# Mutations in an antibody Fv modelled against CbpM

The target is the chaperone-modulator protein CbpM from Providencia.

Target sequence: MEQFAPLTIVDFCVHTGLIEDELYEIVGLGIVQPIEMNNQWLFDEQSIIIVKRAVRLYHELEIDWPGIAMAINLLDQNEILRRENEILRLQLGRFID

Starting Fv, numbered sequentially along each chain: VH: QVQLVQSGAEVKKPGSSVKVSCKASGGTILFGQVSWVRQAPGQGLEWMGWIVALNGITNYAQKFQGRVIITADESSNTAYMELNSLKSEDTAVYYCAKVDYNGGGSRGAYSSRANLIWGQGTMVTVSS VL: DIVLTQTPLSLPVSLGDQASISCRSSQSLQRSSGKNFLHWYLQKPGQSPKLLIYKASNRASGVPDRFSGSGSGTDFTLKISRVEAEDLGVYFCSQGMFYSPWTFGAGTKLELK

Structure prediction before any mutation:
């Protein structure tokens, strides 16, 4: 069952605190991916989560949006590596006395 | 300023493949889209696809889906477009293009495409 | 895909003339923000395209004020108030942003009579 109706650009910007030009920039940088329907962008709940994190980092780090895109990419890769490391450690624990 | 320098002209036979390079200088290729567009002699422009080098996301025009592969290599600051199963109809000048972030920061330059920088073009001729 | 139809395909002029080029889209290019995502390029022989007008009416950096864009929805116009020799070439409109097909009009060749 659908929990949230996808948001238009206007509603998404209000919800996330973005200016429209910033939204187009962070989409182009790959930070968030809209759903495209009939030449319109729609944004789901996951997009709100992703963009609120990006906006918080933008204000706290005082670096430009390309820098935020890099930071988010590195943070996400770090989390993936941490999870893989934990899985490997559990697998090795089966074989260590 | 970001500059895009493309590989040199190529002559290819039908059924073969071509790989055109697009090397950026004065800025990194990582941020935003690198787009590929071609122009057959005396004809208009035709979009082929793009890549966001930072995360590897691609989008291909439906006409080229299955024949085009767009890649990027951060270490060489270069994007590539490979077109397979060449036909004489693929004879064209192939361009890469990307947004230039120089001096603009987050002023919406990317979303406007106002600072779109084009490579010089690569002529690919397909003939038997 | 969104089809862009330019008229005329060839526009012979004398230097100093006013020129007007039309672009019609098969679907509205107006986004929910109210902005129209239609762009104009000039391509001179042997050169890559250069942006003139973005979002229907905004001049790109370094573009003279004799160039102006107007229109909304499906109908757009590029005007040149006084054609100069450096303005000769092929003009085309385009539309498309991230996640949509980037499509182009067929072009309008601005040439001397």
């Amino acid at each position: 069952m659908e929990q949230f109706a996808p948001l238009t650009i206007v509603d998404f910007c209000v919800h996330t605190g973005l200016i429209e030009d910033e939204l187009y920039e962070i989409v182009g940088l790959g930070i968030v991916q809209p759903i495209e329907m009939n030449n319109q962008w729609l944004f789901d709940e996951q997009s709100i989560i992703i963009v609120k994190r990006a906006v918080r980092l933008y204000h706290e780090l005082e670096i430009d949006w390309p820098g935020i895109a890099m930071a988010i990419n590195l943070l996400d890769q770090n989390e993936i590596l941490r999870r893989e490391n934990e899985i490997l450690r559990l697998q090795l624990g089966r074989f260590i006395d | 300023q970001v500059q895009l320098v493309q590989s040199g002209a190529e002559v290819k036979k039908p059924g073969s493949s071509v790989k055109v390079s697009c090397k950026a200088s004065g800025g990194t290729i990582l941020f935003g889209q690198v787009s590929w567009v071609r122009q057959a002699p005396g004809q208009g422009l035709e979009w082929m696809g793009w890549i966001v080098a930072l995360n590897g996301i691609t989008n291909y025009a439906q006409k080229f889906q299955g024949r085009v592969i767009i890649t990027a290599d951060e270490s060489s600051n270069t994007a590539y477009m490979e077109l397979n199963s060449l036909k004489s109809e693929d004879t064209a000048v192939y361009y890469c293009a990307k947004v230039d972030y120089n001096g603009g920061g987050s002023r919406g330059a990317y979303s406007s495409r106002a600072n779109l920088i084009w490579g010089q073009g690569t002529m690919v001729t397909v003939s038997s | 895909d969104i089809v862009l139809t330019q008229t005329p395909l060839s526009l012979p002029v004398s230097l100093g003339d006013q020129a007007s080029i039309s672009c019609r889209s098969s679907q509205s290019l107006q986004r929910s923000s109210g902005k129209n995502f239609l762009h104009w390029y000039l391509q001179k022989p042997g050169q890559s395209p250069k942006l003139l007008i973005y979002k229907a009416s905004n001049r790109a950096s370094g573009v003279p004020d004799r160039f102006s864009g107007s229109g909304s929805g499906t109908d757009f116009t590029l005007k040149i108030s006084r054609v100069e020799a450096e303005d000769l070439g092929v003009y085309f409109c385009s539309q498309g942003m991230f996640y949509s097909p980037w499509t182009f009009g067929a072009g309008t060749k601005l040439e001397l009579k």

All structures and effects on binding are computed predictions, not measurements.

1. Heavy Y101F, in CDR-H3, is predicted to impair binding relative to the starting design, which stays the reference. The tyrosine lies against target E25, L29 and P66. Phenylalanine lacks only the hydroxyl, yet the model no longer places the Fv reliably, a result the contacts do not explain.

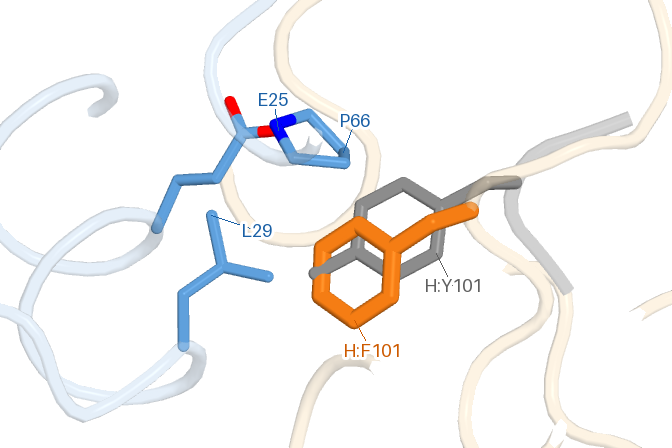
Heavy Y101F with target E25, L29 and P66, showing the old side chain in gray, the new in orange and target residues in blue. In every panel, a dashed line is a polar contact in that particular model; only those that persist from model to model count as bonds in the text.

2. Heavy G108Y, also in CDR-H3, increases predicted affinity and becomes the reference. Glycine makes no lasting contact, whereas tyrosine rests on the helical target residues D21 and E22. The backbone of heavy A109 and Y110 gains hydrogen bonds to target E25, although light F98 leaves target G28. The ring probably helps seat the loop along this acidic helix.

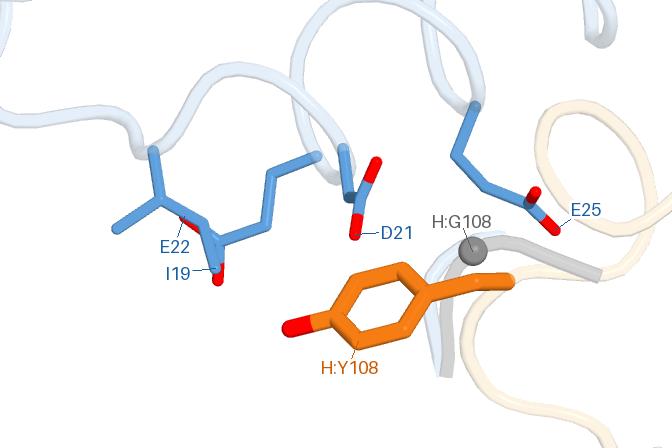
Heavy G108Y with target I19, D21, E22 and E25.

3. With heavy L54F/N115D, the Fv is much less likely to bind, by the model. Heavy L54 in CDR-H2 fits against target A69, M70 and N73, while heavy N115 in CDR-H3 has no stable contact. The mutant has no dependable binding mode. Phenylalanine may be too bulky here, but the added charge could also be responsible.

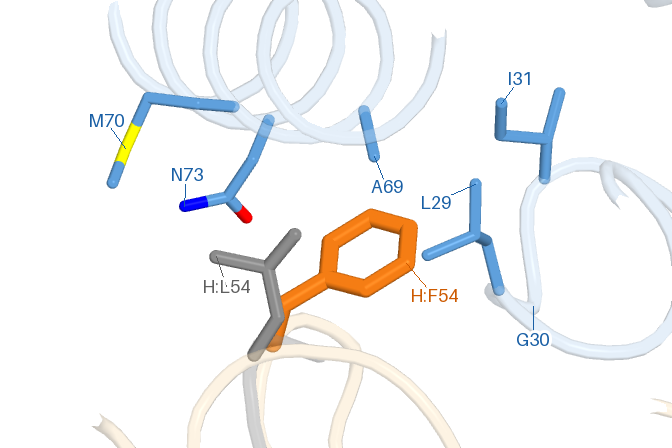
Heavy L54F with target A69, M70 and N73.

4. Light S32Y, in CDR-L1, leaves predicted affinity essentially unchanged and is not kept. A hydrogen bond to target E20 gives way to ring packing on target I9 and V10, and light F98 reaches target Y24. The polar loss and nonpolar gains appear to cancel.

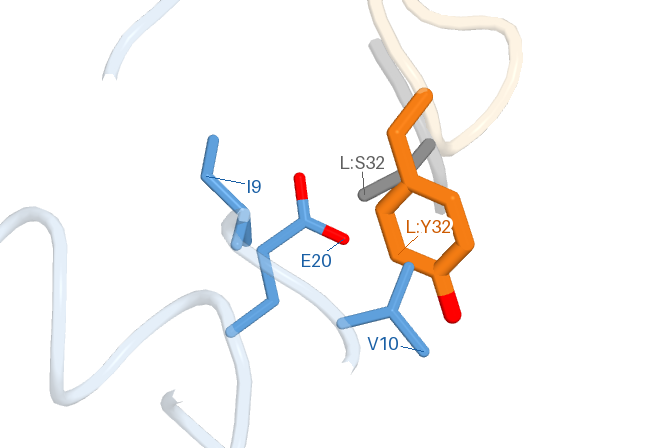
Light S32Y with target I9, V10 and E20.

5. Predicted affinity decreases sharply with heavy G32I/light Q27K. Heavy G32 in CDR-H1 grazes target G28 and L29, and light Q27 in CDR-L1 brushes target N38 and N39. The mutant cannot be docked with confidence. Crowding at the former glycine is plausible, although this trial does not separate the mutations.

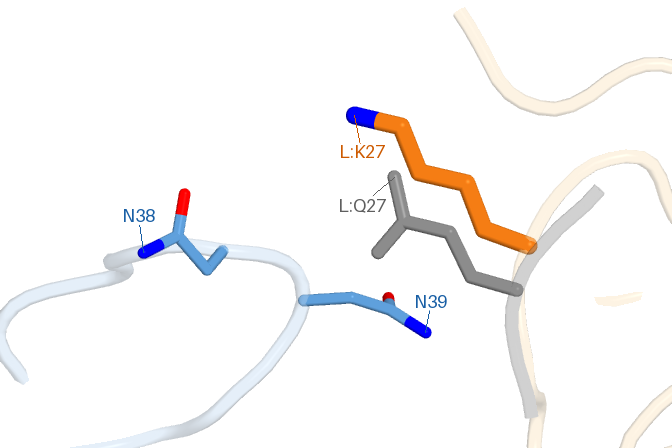
Light Q27K with target N38 and N39.

6. Heavy V52I/light F98P is predicted to improve binding, and both mutations enter the reference. In CDR-H2, the longer isoleucine shifts the contact from target G30 to the hydrophobic L29. In CDR-L3, proline meets the target strand residue W41, where phenylalanine had no persistent partner. Heavy S111 and light S33 also engage target Y24, and light K55 forms a salt bridge with target D21. Either mutation could contribute.

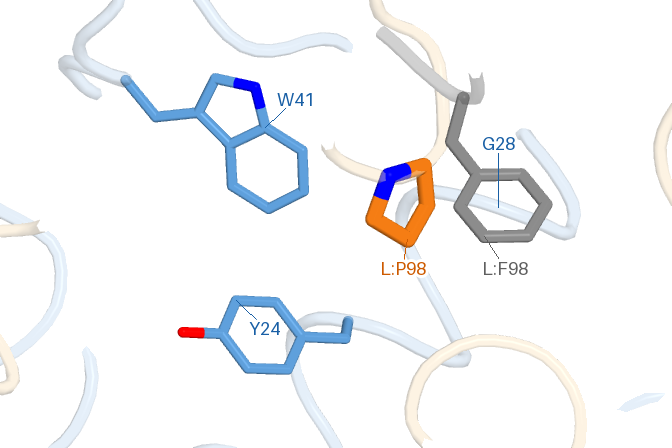
Light F98P with target Y24, G28 and W41.

7. Heavy I52Y makes little difference to predicted binding, so isoleucine stays. Tyrosine extends the packing from target L29 to G28 and G30 and hydrogen-bonds to the backbone of target V27 and G28. Despite further gains elsewhere, light R31 loses its packing on target N39 and light K55 loses its salt bridge, which may offset the benefit.

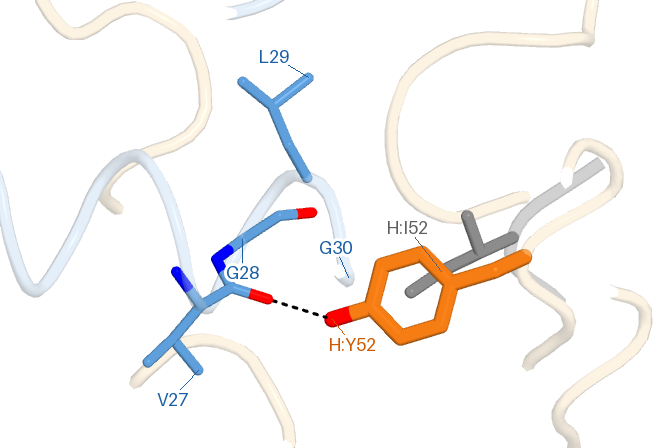
Heavy I52Y with target V27, G28, L29 and G30.

8. Heavy F31Y/Q33N, in CDR-H1, is predicted to impair binding severely. Tyrosine covers target P66 and M70 as phenylalanine does, and asparagine, like glutamine, only skims target G28. Light S33 loses its hydrogen bond to target Y24. These small changes do not account for so large an effect; a hydroxyl on a nonpolar patch and a shorter amide are both possible causes.

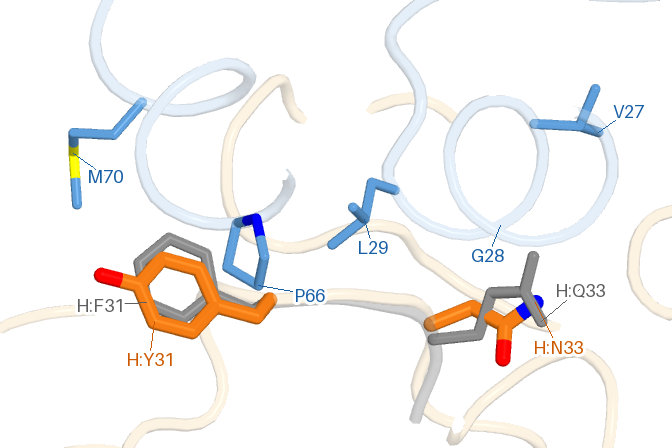
Heavy F31Y/Q33N with target G28, P66 and M70.

9. Heavy Y108V/light F37Y is about as likely to bind as the reference, by the model, and is set aside. Valine gives up the tyrosine's contacts with target I19, D21 and E22. Light Y37 in CDR-L1 keeps the ring contact with target Y24 and adds a hydrogen bond to target D21. Other contacts are both gained and lost, so light-chain gains may be masking a heavy-chain loss.

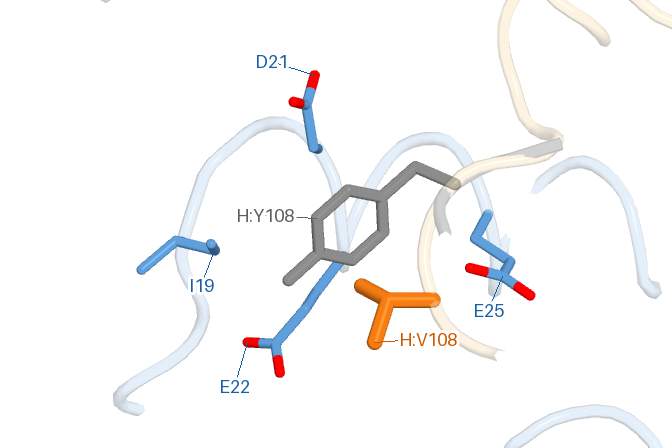
Heavy Y108V with target I19, D21, E22 and E25.

10. Predicted affinity holds steady with light R31Y, in CDR-L1, and the reference stands. Arginine hydrogen-bonds to the side chain and backbone of the target loop residue N39. Tyrosine retains the side-chain bond and lies against target N39 and Q40, suggesting that the positive charge is dispensable.

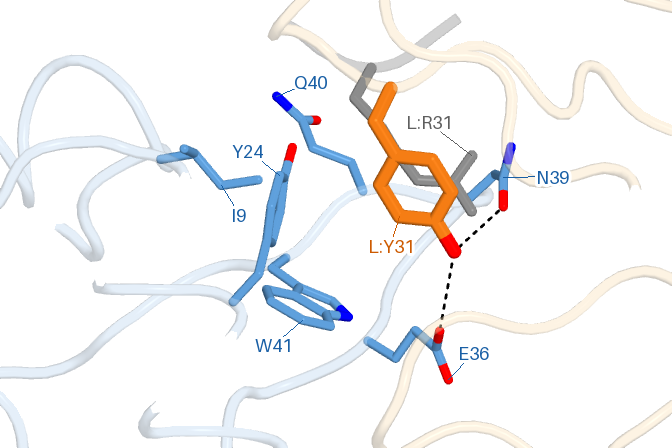
Light R31Y with target N39 and Q40.

11. Heavy Q33L decreases predicted affinity. Both residues make only marginal contact with target G28, but the mutant loses polar links from heavy Y110, light S33 and light K55 to target E25, Y24 and D21, respectively. Glutamine may therefore act indirectly, by supporting the surrounding loops.

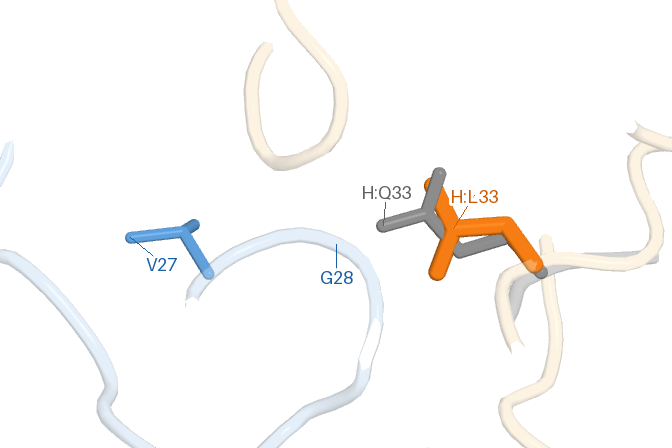
Heavy Q33L with target V27 and G28.

12. Light P98F/S100P, in CDR-L3, makes the Fv less likely to bind, by the model. Phenylalanine only brushes target W41, and the new proline cannot replace the serine's hydrogen bonds to target E36 and W41. Light Y99 picks up W41, but heavy Y108 and S111 lose packing on target D21 and Y24. The loop seems to fit the target strands less well.

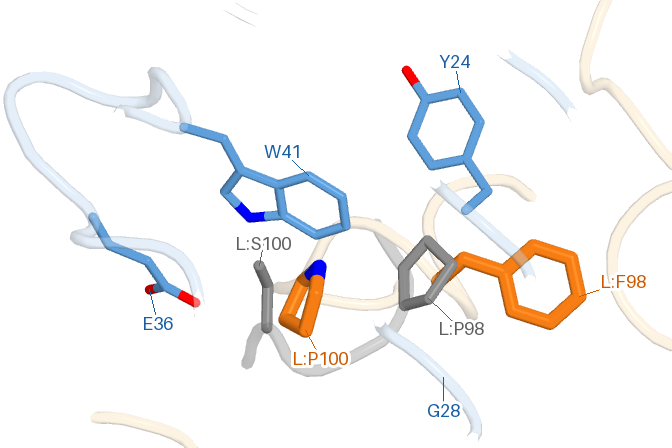
Light P98F/S100P with target E36 and W41.

13. Light R31M has no clear effect on predicted binding and is not adopted. Methionine drops the hydrogen bonds to target N39 and sits loosely near target I9, Y24, N39 and W41, while heavy F31 gains contact with target L29. Together with trial 10, this suggests a tolerant position.

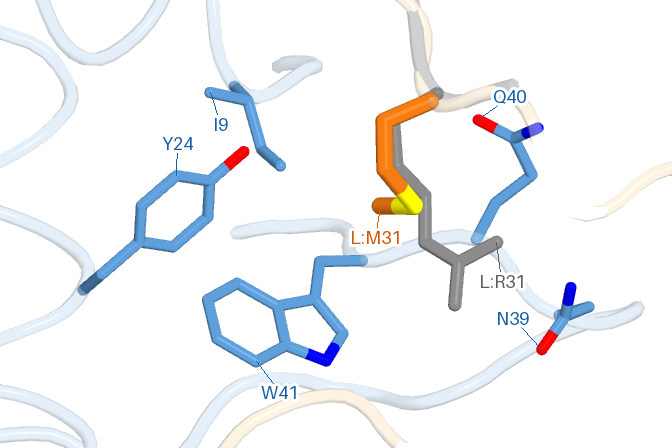
Light R31M with target I9, Y24, N39 and W41.

14. Heavy Y108S is predicted to impair binding. Serine scarcely reaches target D21, whereas tyrosine spans target I19, D21 and E22. Heavy F31 gains target L29, but heavy I57 leaves target Q33, and the backbone bonds from heavy A109 and Y110 to target E25 disappear. As with glycine, a small residue seems unable to hold the loop against the helix.

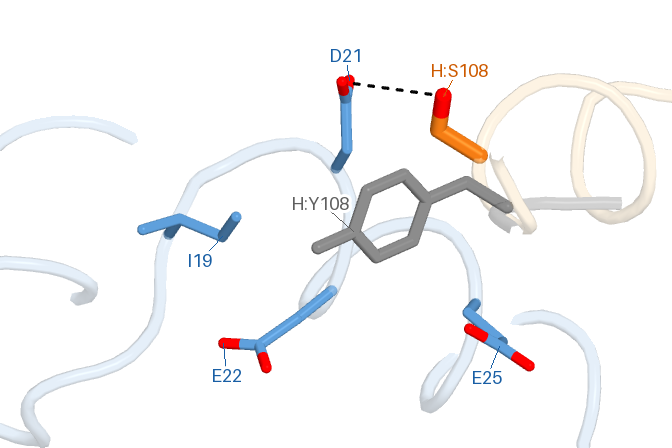
Heavy Y108S with target I19, D21, E22 and E25.

15. Predicted affinity decreases when light P98F is made alone. Phenylalanine contacts target G28 in place of W41. Heavy R107 and light K35 gain salt bridges to target E25 and E20, but heavy I57, Y108 and A109 each lose contact with a target residue. This reversion supports a role for proline in trial 6, perhaps through loop rigidity and its fit against the tryptophan.

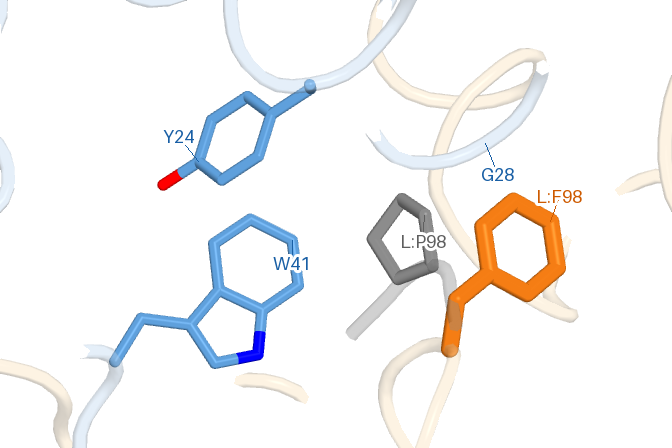
Light P98F with target Y24, G28 and W41.

16. Heavy G32E leaves the Fv far less likely to bind, by the model. The glycine sits beside target G28 and L29, and with glutamate there the complex has no reliable arrangement. Hydrophobic isoleucine accompanies the same result in trial 5, so the likelier cause is limited space or a need for glycine's flexibility, rather than charge.

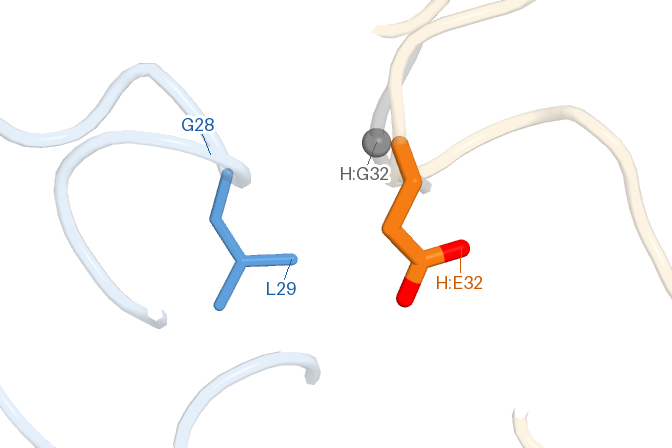
Heavy G32E with target G28 and L29.

17. Heavy Y101N is predicted to improve binding and becomes the reference. Asparagine gives up the tyrosine's packing on target E25, L29 and P66 and makes no stable contact itself. Instead, heavy F31 reaches target L29, heavy Y108 reaches target E25, and the heavy L54 backbone bonds to target N73, while light R31 releases target N39. Given the loss with phenylalanine, a smaller polar residue may suit this position by letting nearby residues settle onto the target.

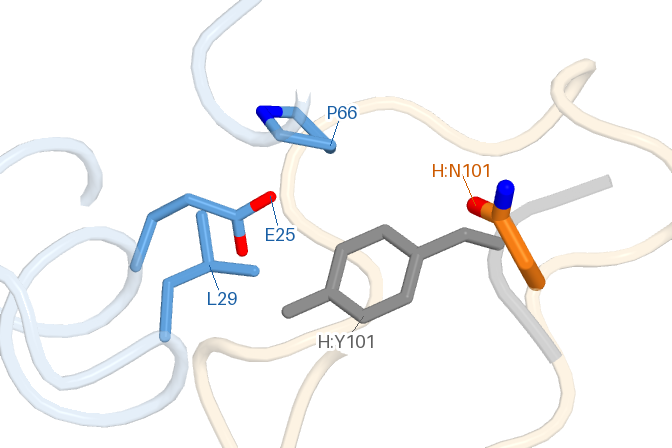
Heavy Y101N with target E25, L29 and P66.

The best design carries heavy V52I/Y101N/G108Y and light F98P. Its interface is modelled with confidence, and its predicted binding is far better than that of the starting Fv.

Final sequence: VH: QVQLVQSGAEVKKPGSSVKVSCKASGGTILFGQVSWVRQAPGQGLEWMGWIIALNGITNYAQKFQGRVIITADESSNTAYMELNSLKSEDTAVYYCAKVDNNGGGSRYAYSSRANLIWGQGTMVTVSS VL: DIVLTQTPLSLPVSLGDQASISCRSSQSLQRSSGKNFLHWYLQKPGQSPKLLIYKASNRASGVPDRFSGSGSGTDFTLKISRVEAEDLGVYFCSQGMPYSPWTFGAGTKLELK

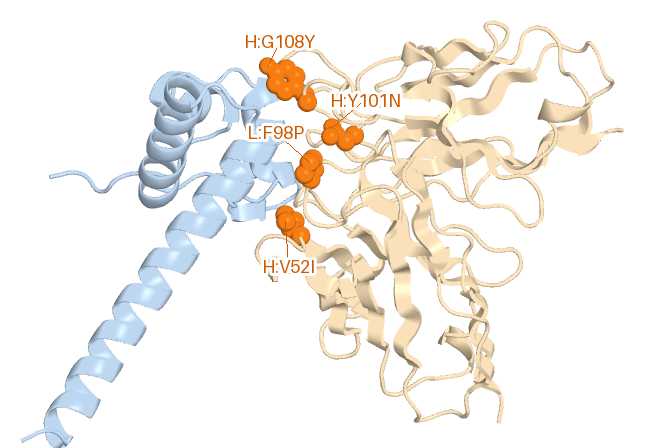
The final complex, with the target in pale blue, the Fv in pale orange and side chains that differ from the start as orange spheres.

Against CbpM, the predictions favor a binder that covers the acidic helix and the hydrophobic surfaces beside it. Target D21, E22 and E25 suit a large side chain such as tyrosine at heavy 108, with the backbone of heavy 109 to 111 bonding to E25. Light S32, S33 and K35 supply polar or positive partners for target E20 and D21. Target L29, P66, A69 and M70 take nonpolar packing from heavy F31, I52, L54 and Y110, although heavy 52 also accepts tyrosine. Around target W41, the predictions favor proline at light 98, flanked by light M97 and Y99 for packing and light S100 for hydrogen bonding.

Away from direct contact, they favor a small polar asparagine at heavy 101, glycine at heavy 32 and glutamine at heavy 33. They disfavor a side chain at heavy 32, leucine at heavy 33, glycine or serine at heavy 108, and phenylalanine at heavy 101 or light 98. Heavy L54F/N115D and F31Y/Q33N are also disfavored, though only as pairs. Light 31 and 32 tolerate the replacements tried, with no predicted gain.